# A helical minibinder on a Niastella sorting domain

The surface covered by this binder is a stretch of β-sheet and its bordering loops, where aromatic and other hydrophobic side chains lie among polar and charged ones. It belongs to a T9SS type A sorting domain-containing protein from Niastella. The binder is a helical miniprotein of 65 residues.

Target sequence: MEKPSTTFHVEPQKVYDKQSNMLTWYVTESGIVNVWLQHGASESYKLTDINGRIINQGDLKDGRVMFTELERSIYTIHVNTAKGTIRKEIDIQ

Starting binder: SSNLSPALRRRIISSYKEVAEVLREQIDEYRREAEEEGSEEARRTAERWENTRRSVLEEIRELEA

Folding the sequences together gives this model.
Amino acid sequence: MEKPSTTFHVEPQKVYDKQSNMLTWYVTESGIVNVWLQHGASESYKLTDINGRIINQGDLKDGRVMFTELERSIYTIHVNTAKGTIRKEIDIQ
Amino acid sequence: SSNLSPALRRRIISSYKEVAEVLREQIDEYRREAEEEGSEEARRTAERWENTRRSVLEEIRELEA
């Protein structure tokens, strides 16, 4: 019986950088990816795979989004903010 | 959330608890910086992360209900 739980990389970052919208991502021990922004009121997002294909998209809720069904791979999250689009690679090992 | 499988519900709850702990650590760091440097920006950031953490904790309660 195999458990799908996987421990992934944690990338803590300072979040008081006043000149940017900090985007933090954290992969929990169970393999769930959590993403949050310092300023998350009306932002939308796209999640793309390594080939640029959109595999998920929507609006952030309270500046957050969670992905429960991602495979081990490299993804890019694109967040549209008032200051422009933030792009961040998420490497799920 | 009321229709989640029990296994998925447990994974999500555990995940949110980890996230709440990460947020607590970040909040503490920003509070220290606000106090040490008199930084209003760090104070506001800590407040925003506190709101985020509260939201995560509320989702945990809803899932456990």
């Amino acid at each position: 019986m195999e458990k799908p739980s996987t421990t992934f990389h944690v990338e803590p970052q300072k979040v008081y950088d006043k000149q940017s919208n900090m985007l933090t991502w954290y992969v929990t021990e169970s393999g769930i990816v959590n993403v949050w922004l310092q300023h998350g009121a009306s932002e939308s997002y796209k999640l793309t795979d390594i080939n640029g294909r959109i595999i998920n998209q929507g609006d952030l809720k309270d500046g957050r989004v969670m992905f429960t069904e991602l495979e081990r791979s490299i993804y890019t999250i694109h967040v549209n903010t008032a200051k422009g689009t933030i792009r961040k690679e998420i490497d799920i090992q | 959330s009321s229709n989640l499988s029990p296994a998925l519900r447990r994974r999500i709850i555990s995940s949110y608890k980890e996230v709440a702990e990460v947020l607590r650590e970040q909040i503490d760091e920003y509070r220290r910086e606000a106090e040490e440097e008199g930084s209003e920006e760090a104070r506001r950031t800590a407040e925003r992360w506190e709101n985020t953490r509260r939201s995560v904790l509320e989702e945990i309660r809803e899932l456990e209900a």

At the outset, the binder's first helix runs across target Y26, T28, I32, N34, W36, M66 and T68, while its second meets target W36, Q38, D62 and R64. Each design makes one mutation in the best binder so far. All structures, and all judgments of whether binding rises, falls or holds, are computed rather than measured.

## T to I at position 52

The binder with T to I at position 52 is predicted to outbind the starting design. Threonine, on the second helix, only grazes target R64, whereas isoleucine rests against both R64 and W36. Binder S55 also gains contacts with target D62 and R64, and binder Q26 with target F8. Isoleucine keeps threonine's β-branch but is larger and nonpolar, which probably suits the space between the tryptophan ring and the arginine's hydrocarbon stem. I52 is carried forward.

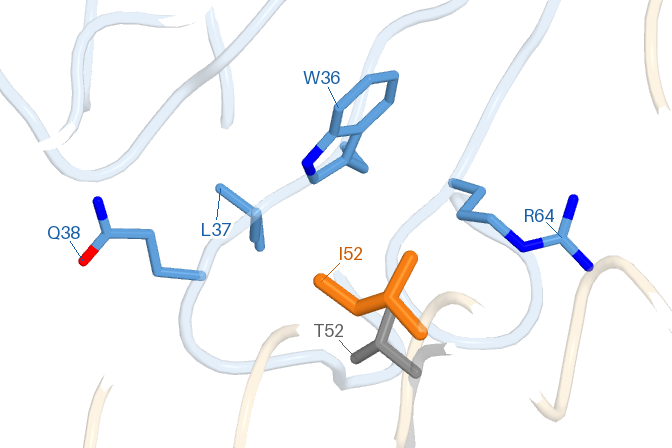
T to I at binder position 52, with the old side chain in gray, the new one in orange, and target W36, L37, Q38 and R64 in blue. Throughout, dashed lines are the polar contacts of just the one model drawn; the text counts only contacts that most of the models share.

## E to N at position 18

With E to N at position 18, predicted affinity falls far below that of the best design so far. On the first helix, E18 lies against target Y26 and T28 and hydrogen bonds to Y26 and the backbone of E29, despite that residue's like charge. The asparagine variant cannot be placed reliably on the target. Its shorter, neutral side chain may be unable to sustain those bonds, and E18 stays.

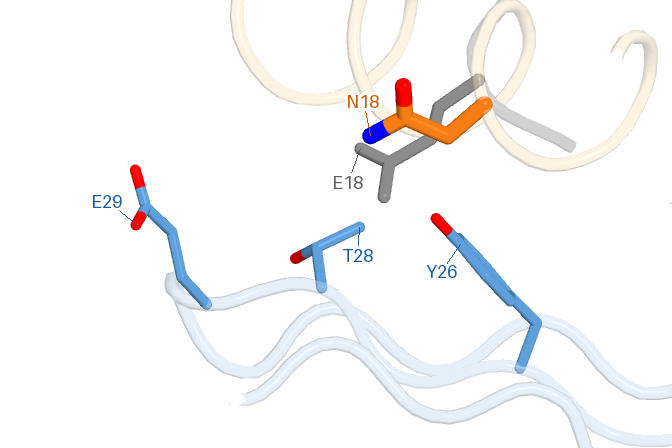
E to N at binder position 18, beside target Y26, T28 and E29.

## L to I at position 23

Changing L to I at position 23 registers as a large loss in computed binding. Leucine, on the first helix, touches target W36, but isoleucine makes no lasting contact. Binder I52 and S55 also lose contacts around target R64, although binder R48 gains a hydrogen bond to target H39. Moving the branch closer to the backbone seems to withdraw this side chain from the ring, so leucine is kept.

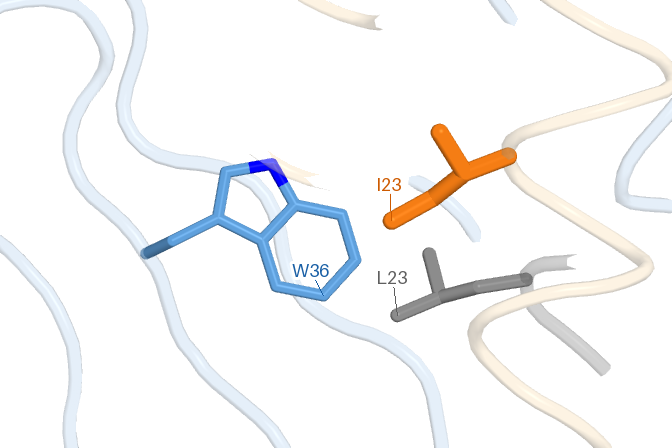
L to I at binder position 23, beside target W36.

## E to M at position 18

Under E to M at position 18, modelled affinity moves sharply downward, and the binding arrangement becomes uncertain. Methionine has the length to reach target Y26 and T28, but is a poor substitute for glutamate as a hydrogen-bond acceptor. Length alone appears insufficient, and the mutation is dropped.

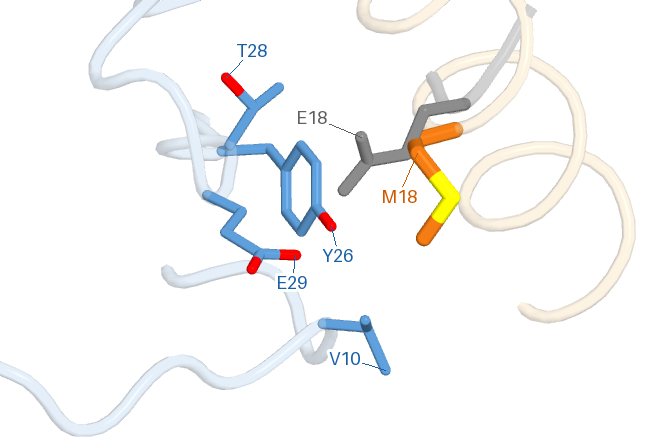
E to M at binder position 18, with target V10, Y26, T28 and E29.

## R to K at position 48

Binding after R to K at position 48 is predicted to be weaker. Both side chains extend from the second helix to lie against target Q38 and H39, and both are positively charged. The unchanged contacts do not explain the loss. The best design so far retains arginine.

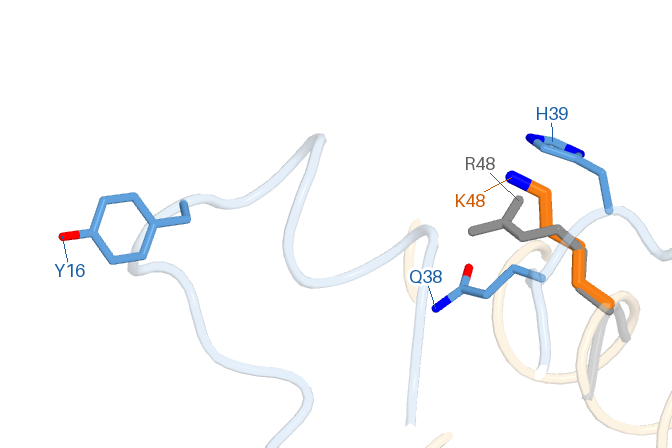
R to K at binder position 48, with target Y16, Q38 and H39.

## L to S at position 8

In this model, L to S at position 8 appears to leave the binder worse at binding the target. Leucine, near the start of the first helix, leans on target T68. Small, polar serine has no stable partner, and binder S55 loses its packing against target D62. The leucine probably helps secure this end of the helix, and it remains.

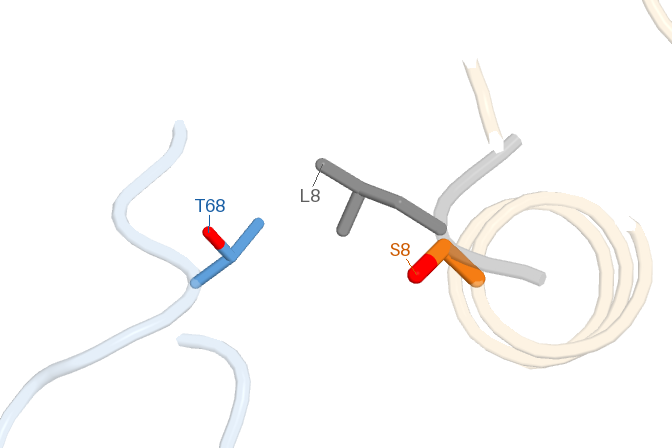
L to S at binder position 8, beside target T68.

## R to S at position 11

The binder with R to S at position 11 is expected to underperform the best design so far. Arginine reaches from the first helix to cover target I32 and hydrogen bond to the backbone of S30. Serine still bonds to S30 but leaves I32, while binder Q26 shifts from target F8 to P12. A polar contact alone apparently cannot replace arginine's reach and packing, so R11 stays.

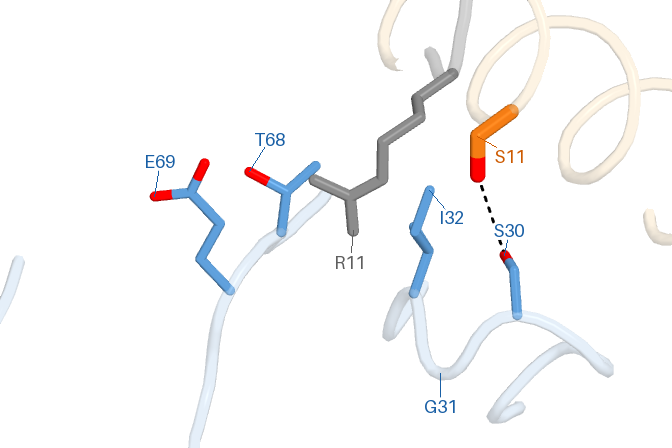
R to S at binder position 11, with target S30, G31, I32, T68 and E69.

## R to H at position 48

For the variant with R to H at position 48, computed affinity decreases. Histidine preserves the packing against target Q38 and H39 and adds hydrogen bonds to the backbone of L37 and Q38. Binder I52, however, comes away from target R64. Accommodating the ring may disturb the helix enough to outweigh the new bonds, and histidine is not adopted.

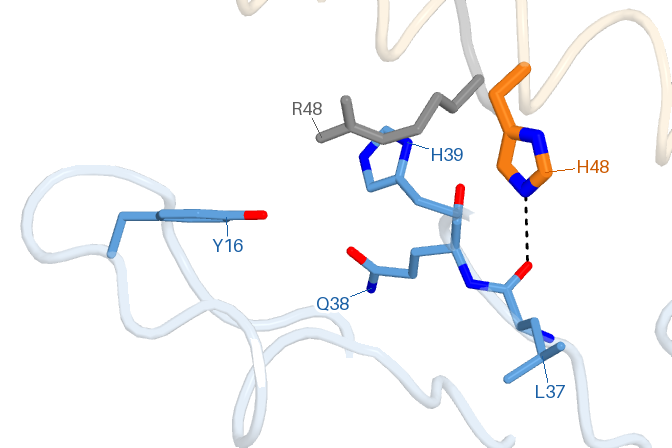
R to H at binder position 48, with target Y16, L37, Q38 and H39.

## E to W at position 33

Replacing E with W at position 33 leaves predicted binding about level. Glutamate, on the first helix, just brushes target K14. Tryptophan settles against target P12, and binder Y30 gains a hydrogen bond to the backbone of target E11. Aromatic rings often pair well with proline, but this peripheral contact seems to add little. E33 is retained.

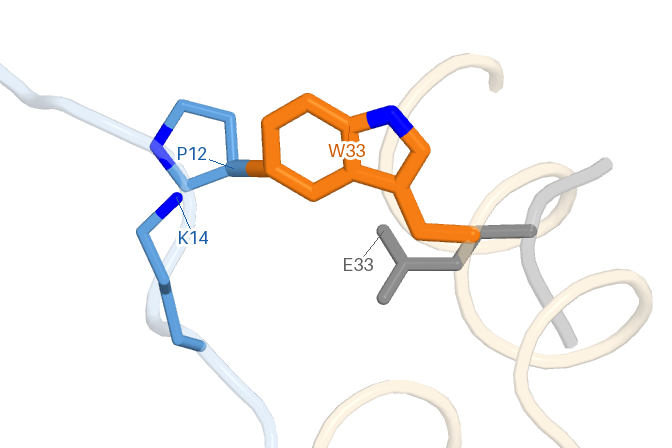
E to W at binder position 33, with target P12 and K14.

## S to E at position 55

Under S to E at position 55, expected affinity moves steeply downward. Serine, on the second helix, fits closely against target D62 and hydrogen bonds to both D62 and R64. With glutamate, no dependable complex emerges. Although it could in principle pair with R64, it probably brings too much bulk and negative charge next to D62. Serine stays.

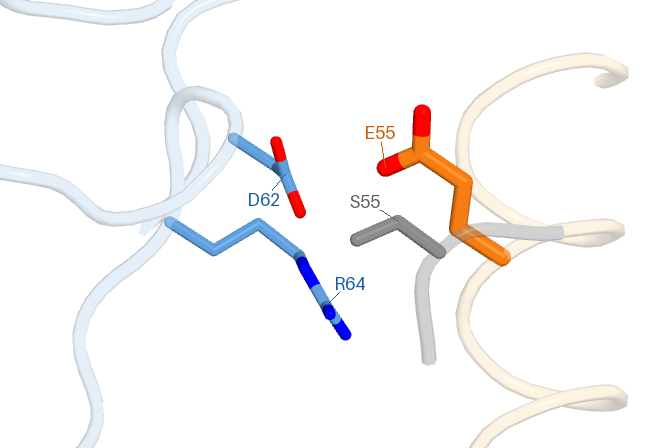
S to E at binder position 55, with target D62 and R64.

## E to M at position 37

Binding after E to M at position 37 is computed to be about the same. Neither side chain consistently reaches the target from this part of the first helix, which likely explains the indifference. Binder R48 gains a hydrogen bond to target H39 without evident benefit, and the mutation is not carried forward.

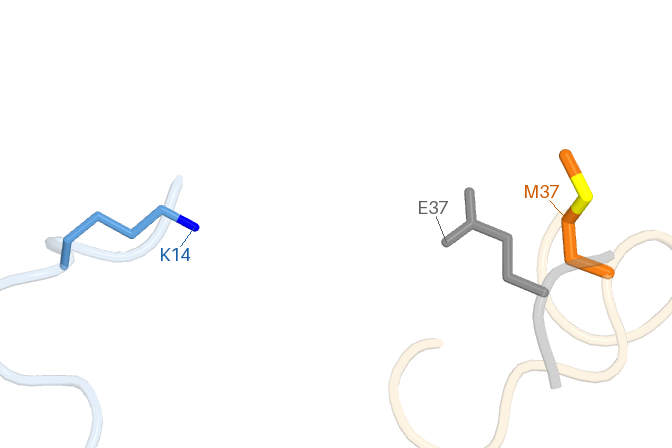
E to M at binder position 37, with target K14.

## R to M at position 48

In this model, R to M at position 48 appears to make the binder much worse at engaging the target. Methionine lies against target Q38 and H39 as arginine does, but binder L23 loses target W36 and binder S55 loses target D62. A long, nonpolar chain at this polar site may unsettle how both helices sit. The mutation is discarded.

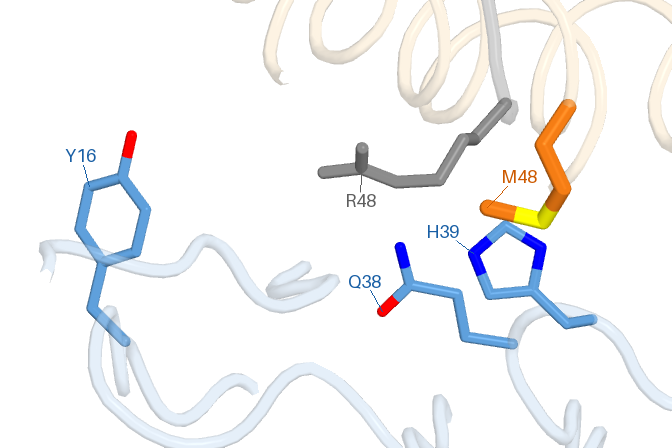
R to M at binder position 48, with target Y16, Q38 and H39.

## E to L at position 18

The binder with E to L at position 18 is predicted to fall far short of the best design so far, and its position on the target is unresolved. Leucine could offer hydrophobic surface to target Y26, but its side chain forms no hydrogen bonds. Together with asparagine and methionine, it suggests that this site needs both glutamate's reach and its carboxylate. E18 remains.

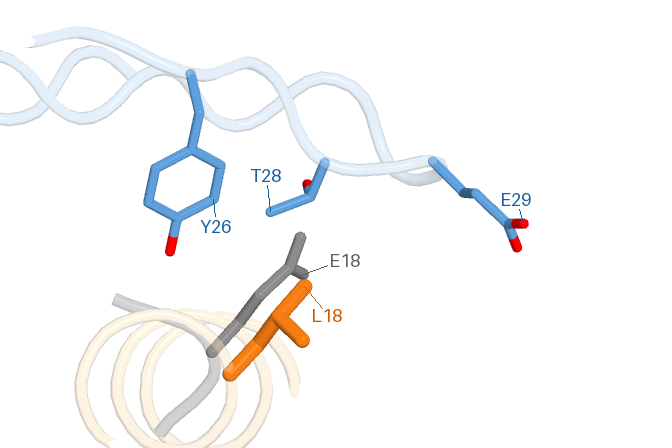
E to L at binder position 18, with target Y26, T28 and E29.

## I to L at position 52

With I to L at position 52, modelled affinity decreases greatly. Leucine still touches target W36 and R64, yet binder W49 loses W36 and binder S55 loses target D62. Its different branching probably displaces these neighbours, which suggests that shape matters here as well as hydrophobicity. Isoleucine is kept.

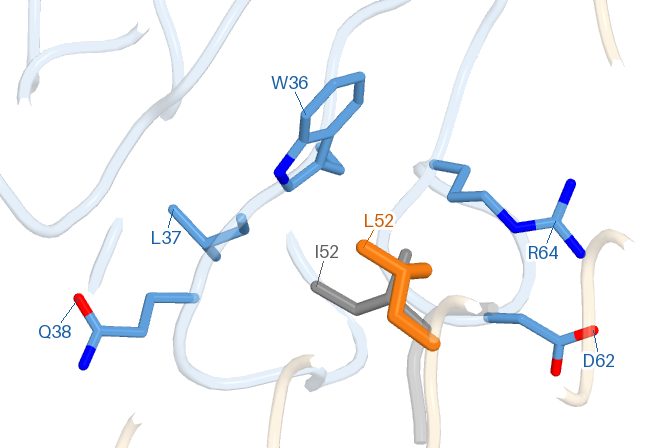
I to L at binder position 52, with target W36, L37, Q38, D62 and R64.

## E to R at position 62

Changing E to R at position 62 registers as a loss in predicted binding. Glutamate, near the end of the second helix, makes only marginal contact with target K61. Arginine puts a positive charge beside that lysine, and the salt bridge between binder E59 and target R64 disappears. Repulsion is a plausible cause, and binder E62 stays.

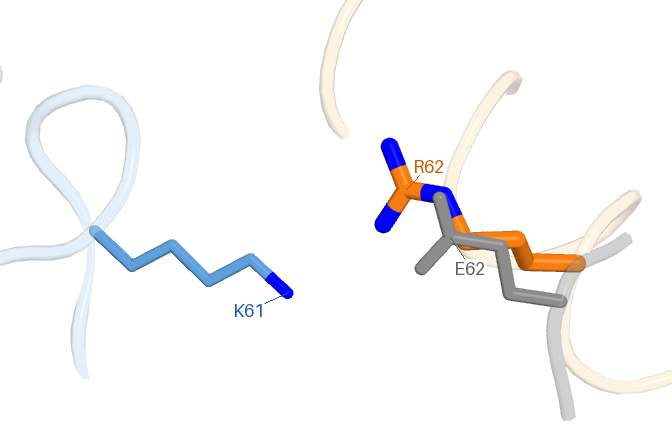
E to R at binder position 62, beside target K61.

## R to H at position 11

Under R to H at position 11, computed affinity drops a long way, and the model finds no convincing placement for the binder. Histidine is shorter and stiffer than arginine and mostly uncharged. Like serine, it probably cannot both cover target I32 and bond to S30, and its ring may be harder to accommodate. Arginine is retained.

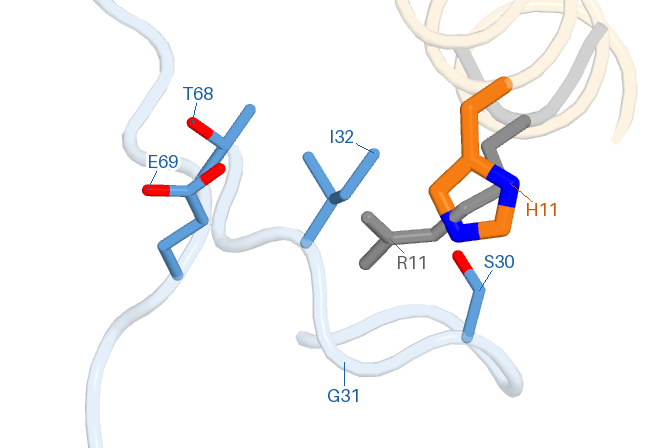
R to H at binder position 11, with target S30, G31, I32, T68 and E69.

## R to S at position 48

Binding after R to S at position 48 is predicted to be much stronger. Serine keeps contact with target Q38 and H39 and adds a hydrogen bond to the H39 backbone, while binder Q26 loses target F8. Histidine also made backbone bonds without benefit, so small size may matter more: arginine, lysine, histidine and methionine could all crowd this loop. S48 joins I52 in the best design so far.

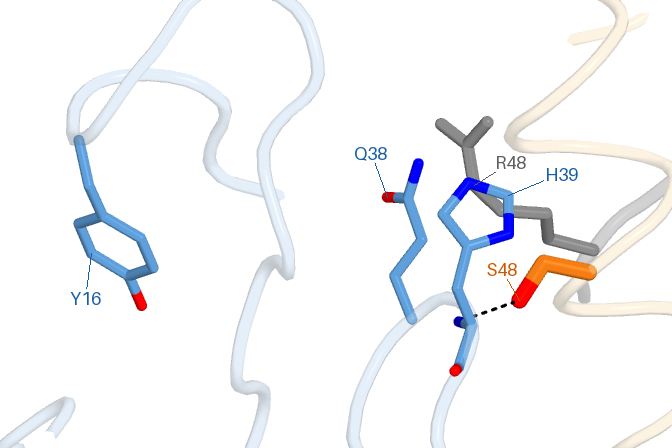
R to S at binder position 48, with target Y16, Q38 and H39.

## W to F at position 49

In this model, W to F at position 49 appears to leave the binder better at binding the target. Tryptophan, on the second helix, contacts target T24 and W36, whereas phenylalanine nestles among M22, W36 and Q38. Binder Q26 now hydrogen bonds to target T24 and W36, and binder V22 reaches W36. The smaller ring plausibly makes room for these contacts, outweighing the loss of those between binder S48 and target H39. F49 is carried forward.

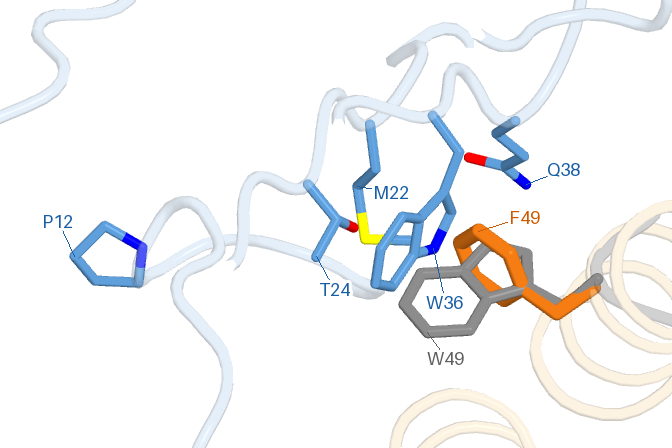
W to F at binder position 49, with target P12, M22, T24, W36 and Q38.

## V to F at position 19

The binder with V to F at position 19 is expected to underperform the best design so far by a wide margin. Both side chains meet target N34 and W36 from the first helix, but with phenylalanine, binder V22 and Q26 lose their newly gained contacts. Added hydrogen bonds from binder Y16 to target R64, and from binder S48 to the target Q38 backbone, do not compensate. The ring probably props the helix away from the sheet, so valine stays.

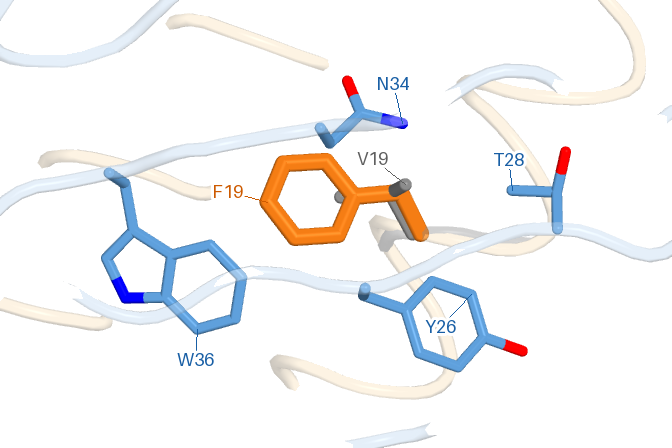
V to F at binder position 19, with target Y26, T28, N34 and W36.

## What this target asks of a binder

The best design overall combines T to I at position 52, R to S at position 48 and W to F at position 49. Its modelled interface is confident, and its predicted binding is far better than that of the starting design.

Final binder: SSNLSPALRRRIISSYKEVAEVLREQIDEYRREAEEEGSEEARRTAESFENIRRSVLEEIRELEA

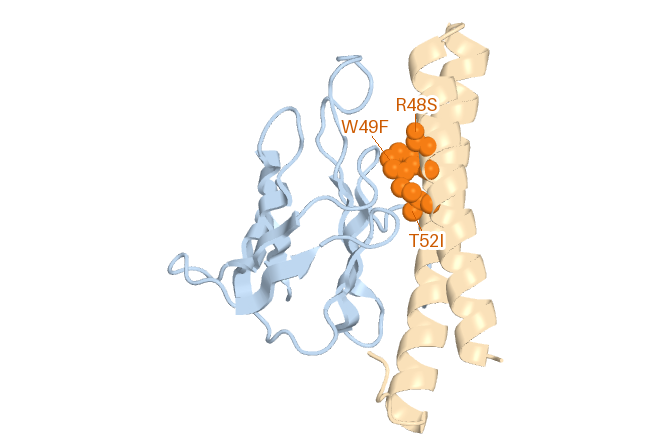
The final complex, with the target in pale blue, the binder in pale orange, and side chains that differ from the start as orange spheres.

The predictions favor a closely fitted hydrophobic cluster around target W36, made from binder V19, V22, L23, F49 and I52, with binder Q26 hydrogen bonding alongside. Valine suits position 19 and phenylalanine position 49, each outperforming a larger side chain. Branching matters too, with leucine preferred at 23 and isoleucine at 52.

Around that cluster, they favor leucine at binder position 8 against target T68, a long arginine at 11 over target I32 and near E69, and glutamate at 18 to bond with target Y26 and the E29 backbone. Small, polar serine is preferred at 55, beside target D62 and R64, and at 48, although that residue has no steady target contact in the final model.

The changes to avoid, on these predictions, are extra bulk at binder positions 19, 48 and 55, loss of the carboxylate at 18, and positive charge near target K61. The mutations tried at peripheral positions 33 and 37 make little difference. Added contacts are favored chiefly when they leave the fit around target W36, D62 and R64 intact.